# Substitutions in a minibinder against a thioredoxin domain-containing protein

The target was a thioredoxin domain-containing protein from Actinomycetes.

Target sequence: MLAACGSDDAVESADMEGSDEVSGEAGSEPEGEVDDSAEDAEAGEDEETGERDEPEDGAESGGDEAAGGGESAETDAEDAPVPEQLEFTATTVDGESFDGATLAGQPSVFWFWAPWCSSCMAEAPHVLDVAEEHEGELNVVGVASLGGEPEMRDFIERTNTEDLPHLADEDGEIWILFEIAEQSTFALVDADGEVTHRGPLSPEDLSAQAAELAS

Starting binder: GGGKLKKKVRKLLKKLKRIFRRFMKKAERKGIEFDEEERKIIEQIRRRIRKVEKFLDNADPDDEESLKRAYRRIIFVLKMFKRNLREKFFRRDQ

This is the structural model for those sequences.
């Protein structure tokens, strides 16, 4: 049937461009992108991978070699690197700089919202309750996108969530880093920097998962 | 090579533009009226497509980090479109 929908061959059909190196693998899910397989679109679009976008051949940083080594002046054992999920910098909606690395070592709830989003407005008091209940044990950070900063400030004022840090992510770079593509969505990150949940949460599930994350 | 990534990014952008255009034409033929939030999403999709297109028109093919960022932004728009519009209106059997 339509197994891999040709993401990689789709790119091939672009003969005009010469060869593309799309050899991704099938790890992805053939979710039936918008157009799908059985149809015409251009089945030959190879990179869709929803699946096979191995964009990364170059990225290998492979060269980093190893070298080094040796007697490395051994640092203390606790020099753990910042988890990749927290390697970001941003500006808050209030204009202050924010470094995601400062969240490391404590669990975090990231709340992804858009200024025009009515379900986000309804979530705001519950997010604030979680932050207050676990103050000192859990970071709670809003991440705003899909609108401009004036609208973001208006949202914060209307929801009375000024006590939370809110990151202005107009270009979506933090949303992309967390693989979030919809407003009214949460990412929960444990103290080691691992994402334990990504997706919408009801108020009850948010409260329960935040409590588990903070314990 | 340097120009290869830029061509891959541009090809992905062309795919996004085509599927979005087909969706909008189908919605028009079926008389779908979008609500306010759906219109905000549509405008965000259009704006982000224009920004990536403008970036690519001026992009240095050897600046791989910027091109990878553009690629990720196109994927972001595709997911936004799928989750907020396509799945809502035309998810089908198949």

All structures and binding outcomes described here were computed, not measured.

## Trial 1: F to W at position 76

The binder's F76, in helix 3, lay against target W175, I176 and A181. With W in its place, the model expected binding to rise over the starting binder, and this variant became the working design.

W76 kept those neighbours, reached target L146, D171 and G172, and hydrogen bonded to the backbone of I180. The larger ring probably filled the site better, and its NH offered a donor that phenylalanine lacks. The binder shifted, costing its R48 a hydrogen bond to the target's D171 backbone.

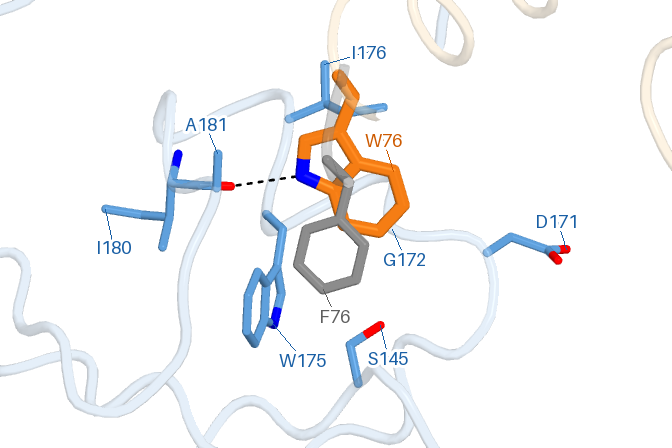
F to W at position 76, with the old side chain gray, the new one orange, and target residues including W175, I176, I180 and A181 blue. These views use one predicted model apiece and draw its polar contacts as dashes; the discussion ignores those that don't recur across predictions.

## Trial 2: I to L at position 41

The binder's I41, in helix 2, rested on target W116. Following its substitution by L, predicted affinity was maintained relative to the working design, which kept I41.

L41 also met W116, although the binder was posed differently. The two hydrophobic side chains are equal in size and apparently covered the ring about equally well.

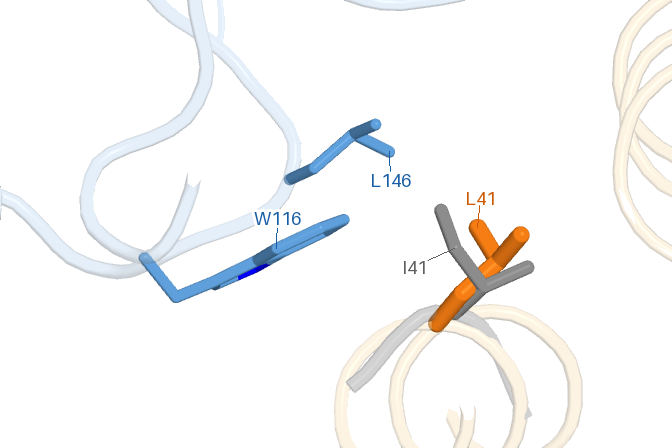
I to L at position 41 beside target W116 and L146, with the old binder laid onto the new pose.

## Trial 3: R to I at position 83

The binder's R83, in helix 3, leaned on target E182. Carrying I there, the binder was unchanged in predicted binding against the working design, and the substitution was dropped.

I83 touched E182 from a different pose. The arginine had made no salt bridge with that glutamate, which may explain why its charge was dispensable.

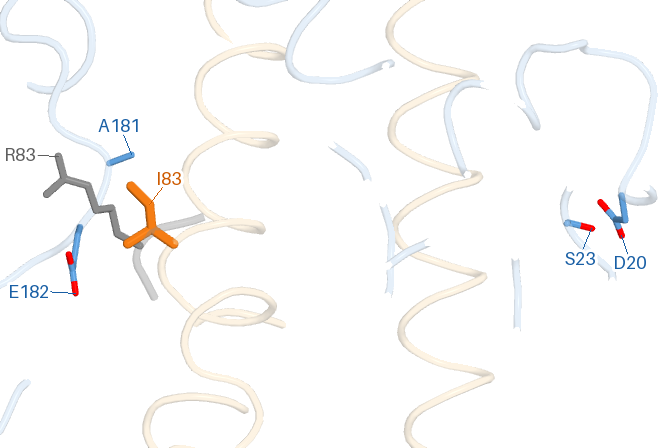
R to I at position 83 near target A181 and E182.

## Trial 4: R to K at position 22

The binder's R22, in helix 1, had no consistent contact with the target. For K at this position, the model expected binding to hold, so the working design stayed as it was.

The pose changed, but K22 found no partner either. Exchanging one unengaged positive side chain for another presumably altered little.

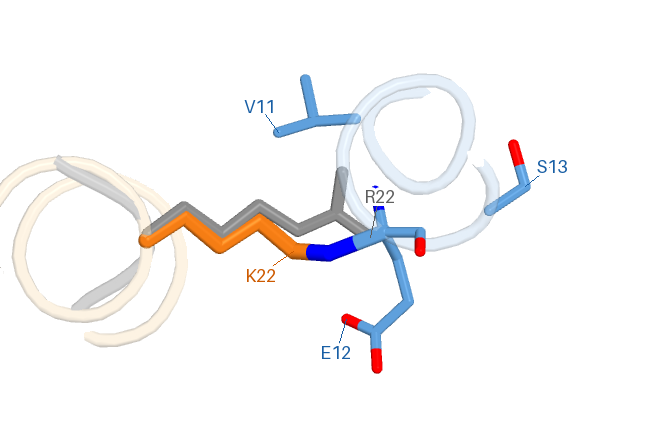
R to K at position 22 near target V11, E12 and S13, overlaid in the new pose.

## Trial 5: K to R at position 17, Q to N at position 44, E to K at position 65

Of these binder residues, only Q44 in helix 2 steadily touched the target, at L146. Computed affinity after the three substitutions remained at the working design's level, and none was kept.

In a different pose, N44 stayed against L146 and added a hydrogen bond to its backbone, while R17 and K65 remained unengaged. A new hydrogen bond often just replaces one with water, which could explain the lack of gain.

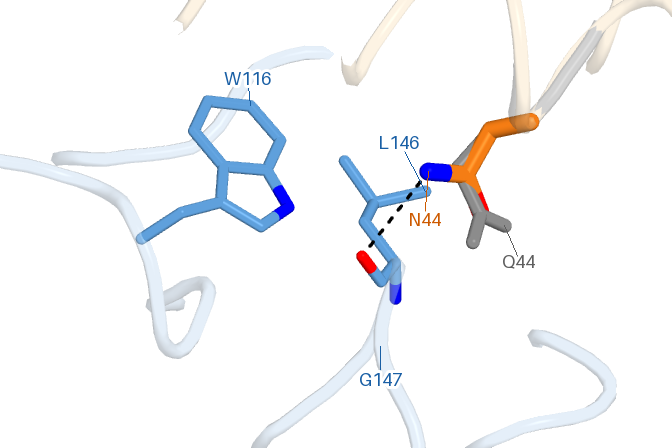
Q to N at position 44 beside target W116, L146 and G147, overlaid in the new pose.

## Trial 6: R to E at position 22, K to V at position 26, E to R at position 37

The binder's R22 and K26, in helix 1, had no regular partners. Its E37, in helix 2, lay against target W116 and hydrogen bonded to both the backbone and side chain of S118. Carrying all three substitutions, the binder was severely impaired in predicted binding relative to the working design, and the set was discarded.

The variant could not be placed reliably, so its contacts were unknown. Losing E37 was the likeliest cause, since arginine is bulkier and cannot accept hydrogen bonds as a carboxylate does. However, E22 also brought negative charge toward a very acidic target, and V26 may have weakened its helix. The trial did not separate these effects.

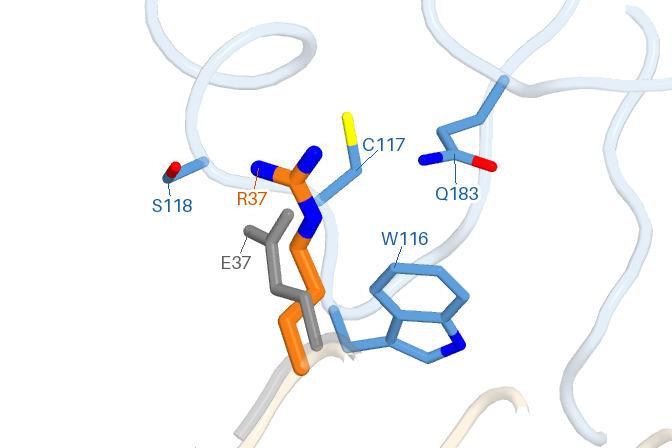
E to R at position 37 near target W116, C117, S118 and Q183, with the variant laid onto the earlier design's pose.

## Trial 7: K to R at position 25, I to L at position 41, N to Q at position 84

The binder's K25, in helix 1, was unengaged, and its I41 rested on target W116. Its N84, in helix 3, hydrogen bonded to target Q183 and the backbone of A181. For this combination, the model expected binding to rise, and all three substitutions joined W76 in the working design.

The binder took a different pose, in which Q84 kept both hydrogen bonds and also lay against target E182. L41 stayed on W116, and R25 had no steady partner. The longer reach of glutamine was a plausible reason for the gain, especially as L41 alone had been neutral, but Q84 was never tested by itself and the credit belonged to the set.

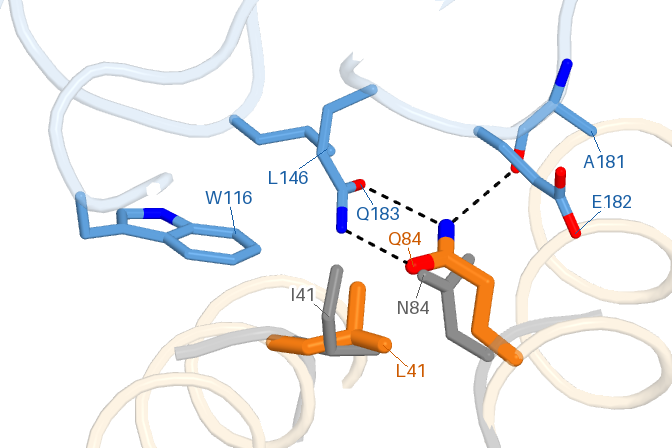
N to Q at position 84 and I to L at position 41 with target W116, L146, A181, E182 and Q183, overlaid in the new pose.

## Trial 8: K to R at position 54

The binder's K54, in helix 2, made no lasting target contact. With the new working design as reference, predicted affinity was maintained after substitution by R, and K54 stayed.

R54 was equally unengaged. A shift in pose separated binder R22 from target V34, suggesting that this contact contributed little.

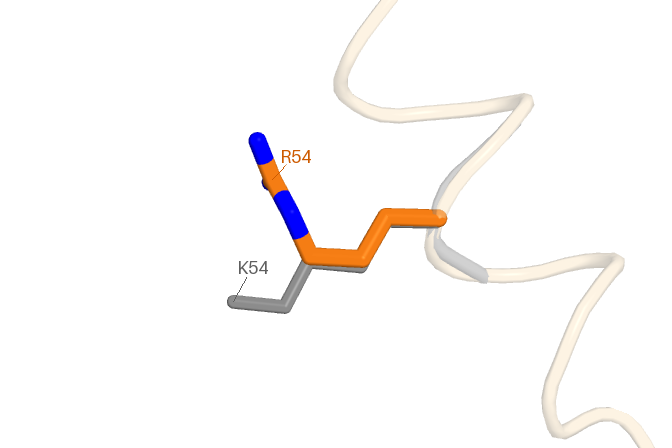
K to R at position 54, overlaid in the new pose, with no target residue close enough to draw.

## Trial 9: K to S at position 40

The binder's K40, in helix 2, lay along target W116. Carrying S instead, the binder matched the working design in modelled binding, and the substitution was not adopted.

S40 still touched W116 as the pose shifted. Neither the length nor the charge of lysine seemed necessary, perhaps because binder E37 and L41 also covered that ring.

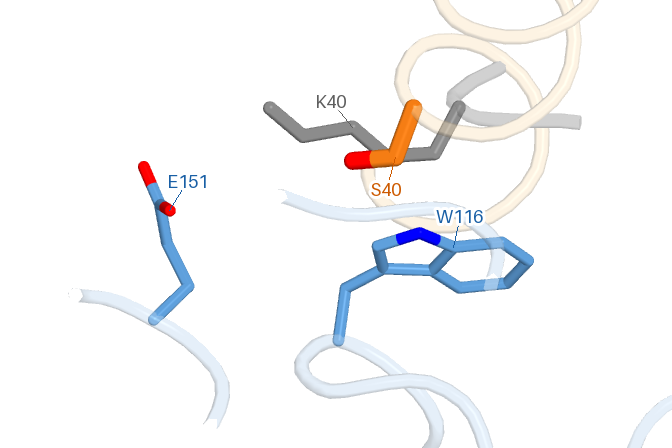
K to S at position 40 near target W116 and E151.

## Trial 10: K to E at position 82

The binder's K82, in helix 3, formed a salt bridge with target D40. For the reversal to E, the model expected binding to hold, and the working design retained K82.

E82 had no stable partner, and binder R22 left target V34. In the shifted pose, however, binder R25 gained a salt bridge with target D20. One ion pair may have compensated for the other, or neither may have mattered much.

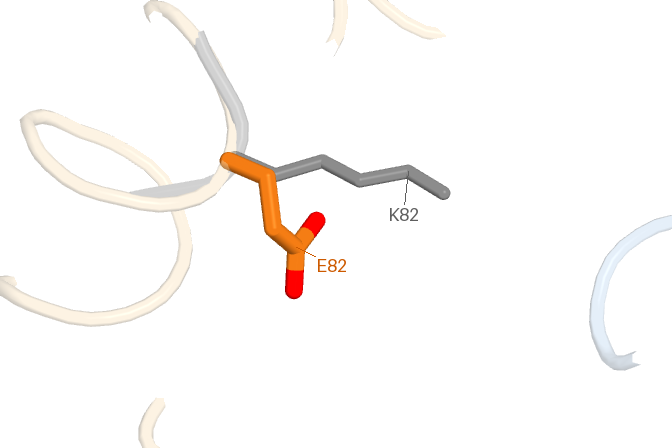
K to E at position 82, overlaid in the new pose, with no target residue in drawing range.

## Trial 11: E to M at position 33

The binder's E33 sat in a loop without a regular target partner. Following substitution by M, computed affinity stayed level with the working design, which was left alone.

M33 found no steady contact, and binder R22 again slipped off target V34. Removing a negative charge here apparently offered nothing, despite the target's acidity.

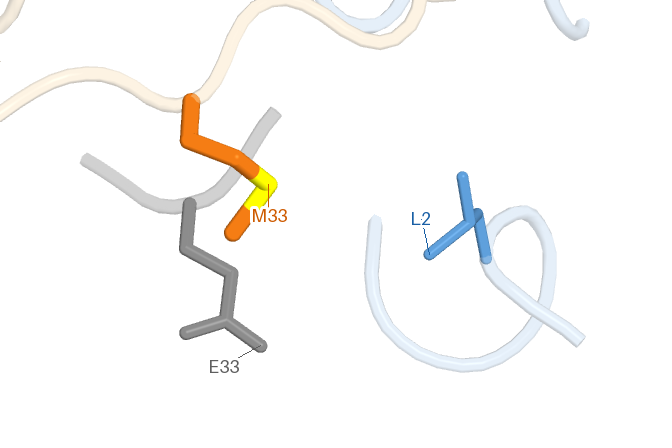
E to M at position 33 near target L2.

## Trial 12: K to R at position 17, K to S at position 40, K to R at position 68

The binder's K17, in helix 1, touched target M16, and its K40 touched W116, while K68 in helix 3 was free. With these substitutions, the binder was unchanged in predicted binding relative to the working design, and none went forward.

S40 preserved the W116 contact, and neither new arginine engaged the target. Helix 1 lost its hold on both M16 and V34 as the pose shifted, implying that these target contacts were peripheral.

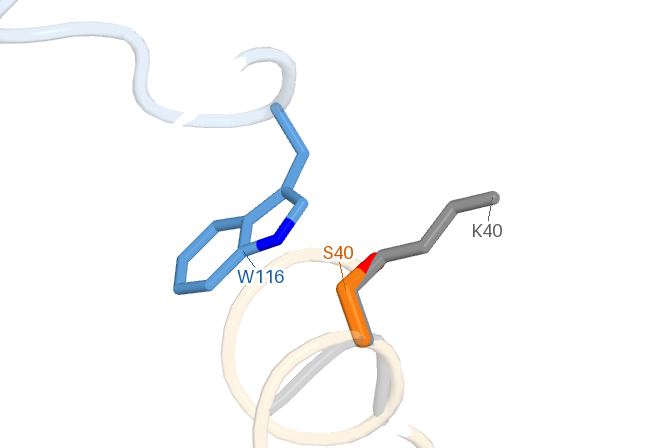
K to S at position 40 beside target W116, overlaid in the new pose.

## Trial 13: I to A at position 19, I to K at position 75, R to V at position 83

The binder's I19, in helix 1, grazed target D40. In helix 3, I75 had no steady partner and R83 only brushed target E182. The model expected binding to hold for this set, and the working design stood.

In a different pose, A19 and K75 were unengaged and V83 just reached E182. As in trial 3, position 83 seemed not to need a positive charge.

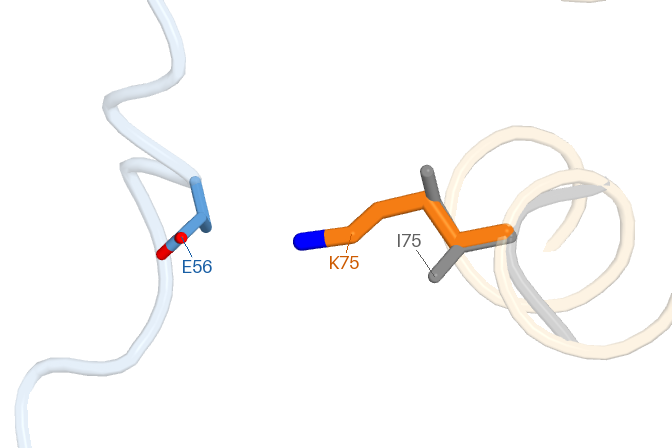
I to K at position 75 near target E56, overlaid in the new pose.

## Trial 14: R to Y at position 18, R to Y at position 25, E to D at position 37

The binder's R18 and R25, in helix 1, lacked stable contacts. Its E37 lay against target W116 and C117 and hydrogen bonded to the backbone and side chain of S118. Predicted affinity following these substitutions was maintained against the working design, and they were set aside.

D37 reproduced the glutamate's contacts. Y18 stayed free, Y25 met target S28, and a shift brought binder R48 against target L146. Read alongside trial 6, this suggested that the carboxylate at position 37 mattered more than side-chain length.

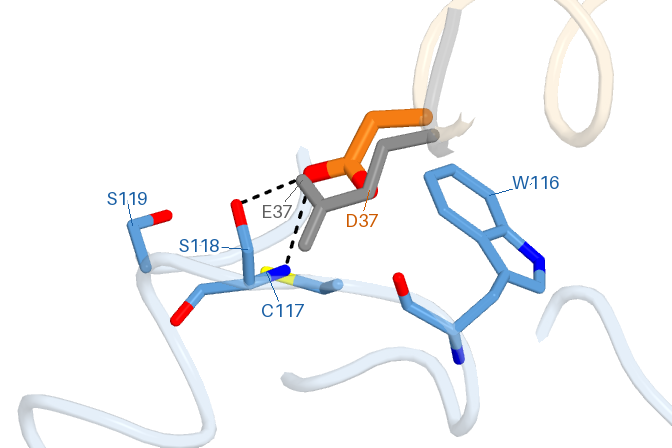
E to D at position 37 beside target W116, C117, S118 and S119.

## Trial 15: K to R at position 14, I to V at position 19, R to Q at position 69

In the binder's helix 1, K14 was unengaged and I19 skimmed target D40, while R69 in helix 3 rested on target E173. Carrying the three substitutions, the binder equalled the working design in computed binding and did not replace it.

The pose differed, with R14 and V19 making no steady contact. Q69 stayed against E173 and added a hydrogen bond to it, which may have offset the loss of positive charge.

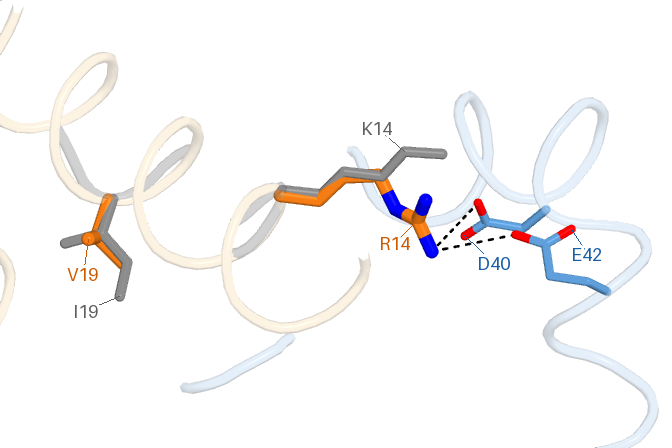
I to V at position 19 and K to R at position 14 near target D40 and E42, overlaid in the new pose.

## Trial 16: R to H at position 21

The binder's R21, in helix 1, had no consistent target partner. For H there, the model expected binding to hold, and the working design kept R21.

H21 lightly brushed target C5 and G6, while binder R22 moved off target V34. Such glancing contacts were probably too slight to count.

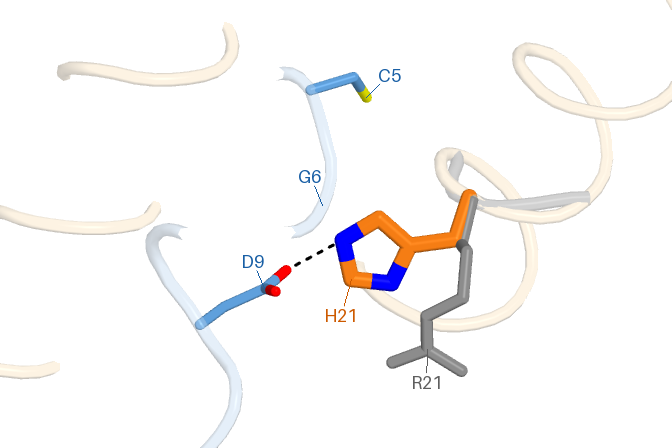
R to H at position 21 near target C5, G6 and D9, overlaid in the new pose.

## Trial 17: K to L at position 11

The binder's K11, also in helix 1, did not steadily touch the target. After substitution by L, modelled affinity remained that of the working design, and the change was not kept.

L11 was likewise unengaged, and the shifted binder lost its R22 contact with target V34. The leucine apparently had no target surface to bury against.

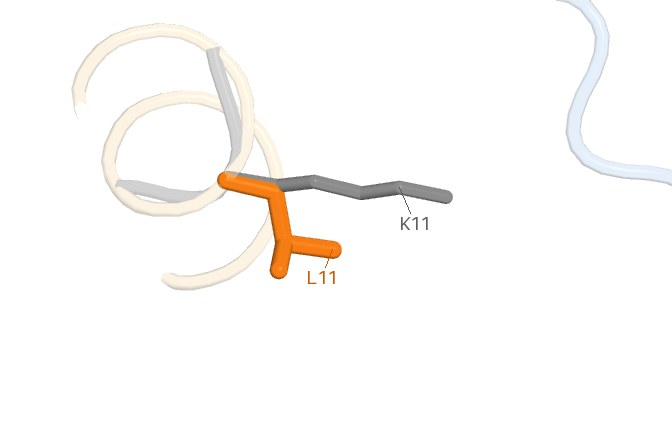
K to L at position 11, overlaid in the new pose, with no target residue near enough to show.

## The final design and what the predictions favored

The best design by predicted binding came from trial 7. It carried F to W at position 76, K to R at position 25, I to L at position 41 and N to Q at position 84, and its interface was modelled with confidence.

Final binder: GGGKLKKKVRKLLKKLKRIFRRFMRKAERKGIEFDEEERKLIEQIRRRIRKVEKFLDNADPDDEESLKRAYRRIIWVLKMFKRQLREKFFRRDQ

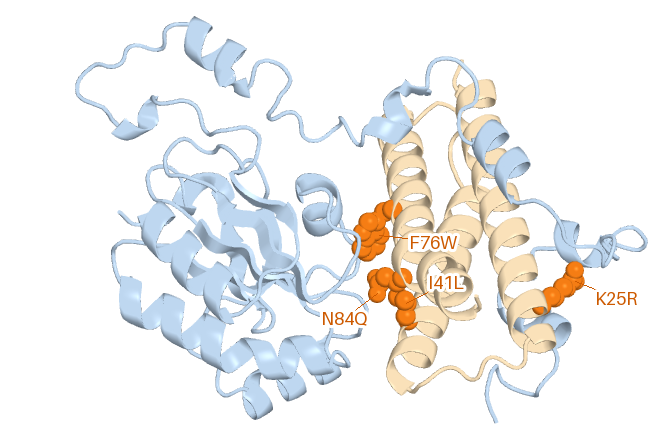
The whole final complex, with the target pale blue, the binder pale orange and side chains that differ from the start as orange spheres.

The predictions favored an interface carried by binder helices 2 and 3. Position 76 suited a large aromatic ring with a hydrogen bond donor, set against target W175, I176 and A181 and bonded to the I180 backbone. This was the only gain traced to a single substitution. Glutamine at position 84, along target A181 to Q183, was favored as part of a set. Around target W116 and S118, the model accepted E or D at position 37, I or L at position 41, and K or S at position 40.

Binder K51 and R73 formed salt bridges with target D171, and R73 also with E173. Binder R48 bonded to the target's E170 backbone, R72 lay on I176, and M80 covered L146. These contacts suggested keeping basic residues at that acidic patch and a hydrophobic one at position 80, although none of these binder positions was varied.

The main thing to avoid was the combination that put arginine at position 37 alongside E22 and V26. Otherwise, substitutions in helix 1 or the loop, and changes of charge at positions 82 and 83, showed no predicted benefit of their own.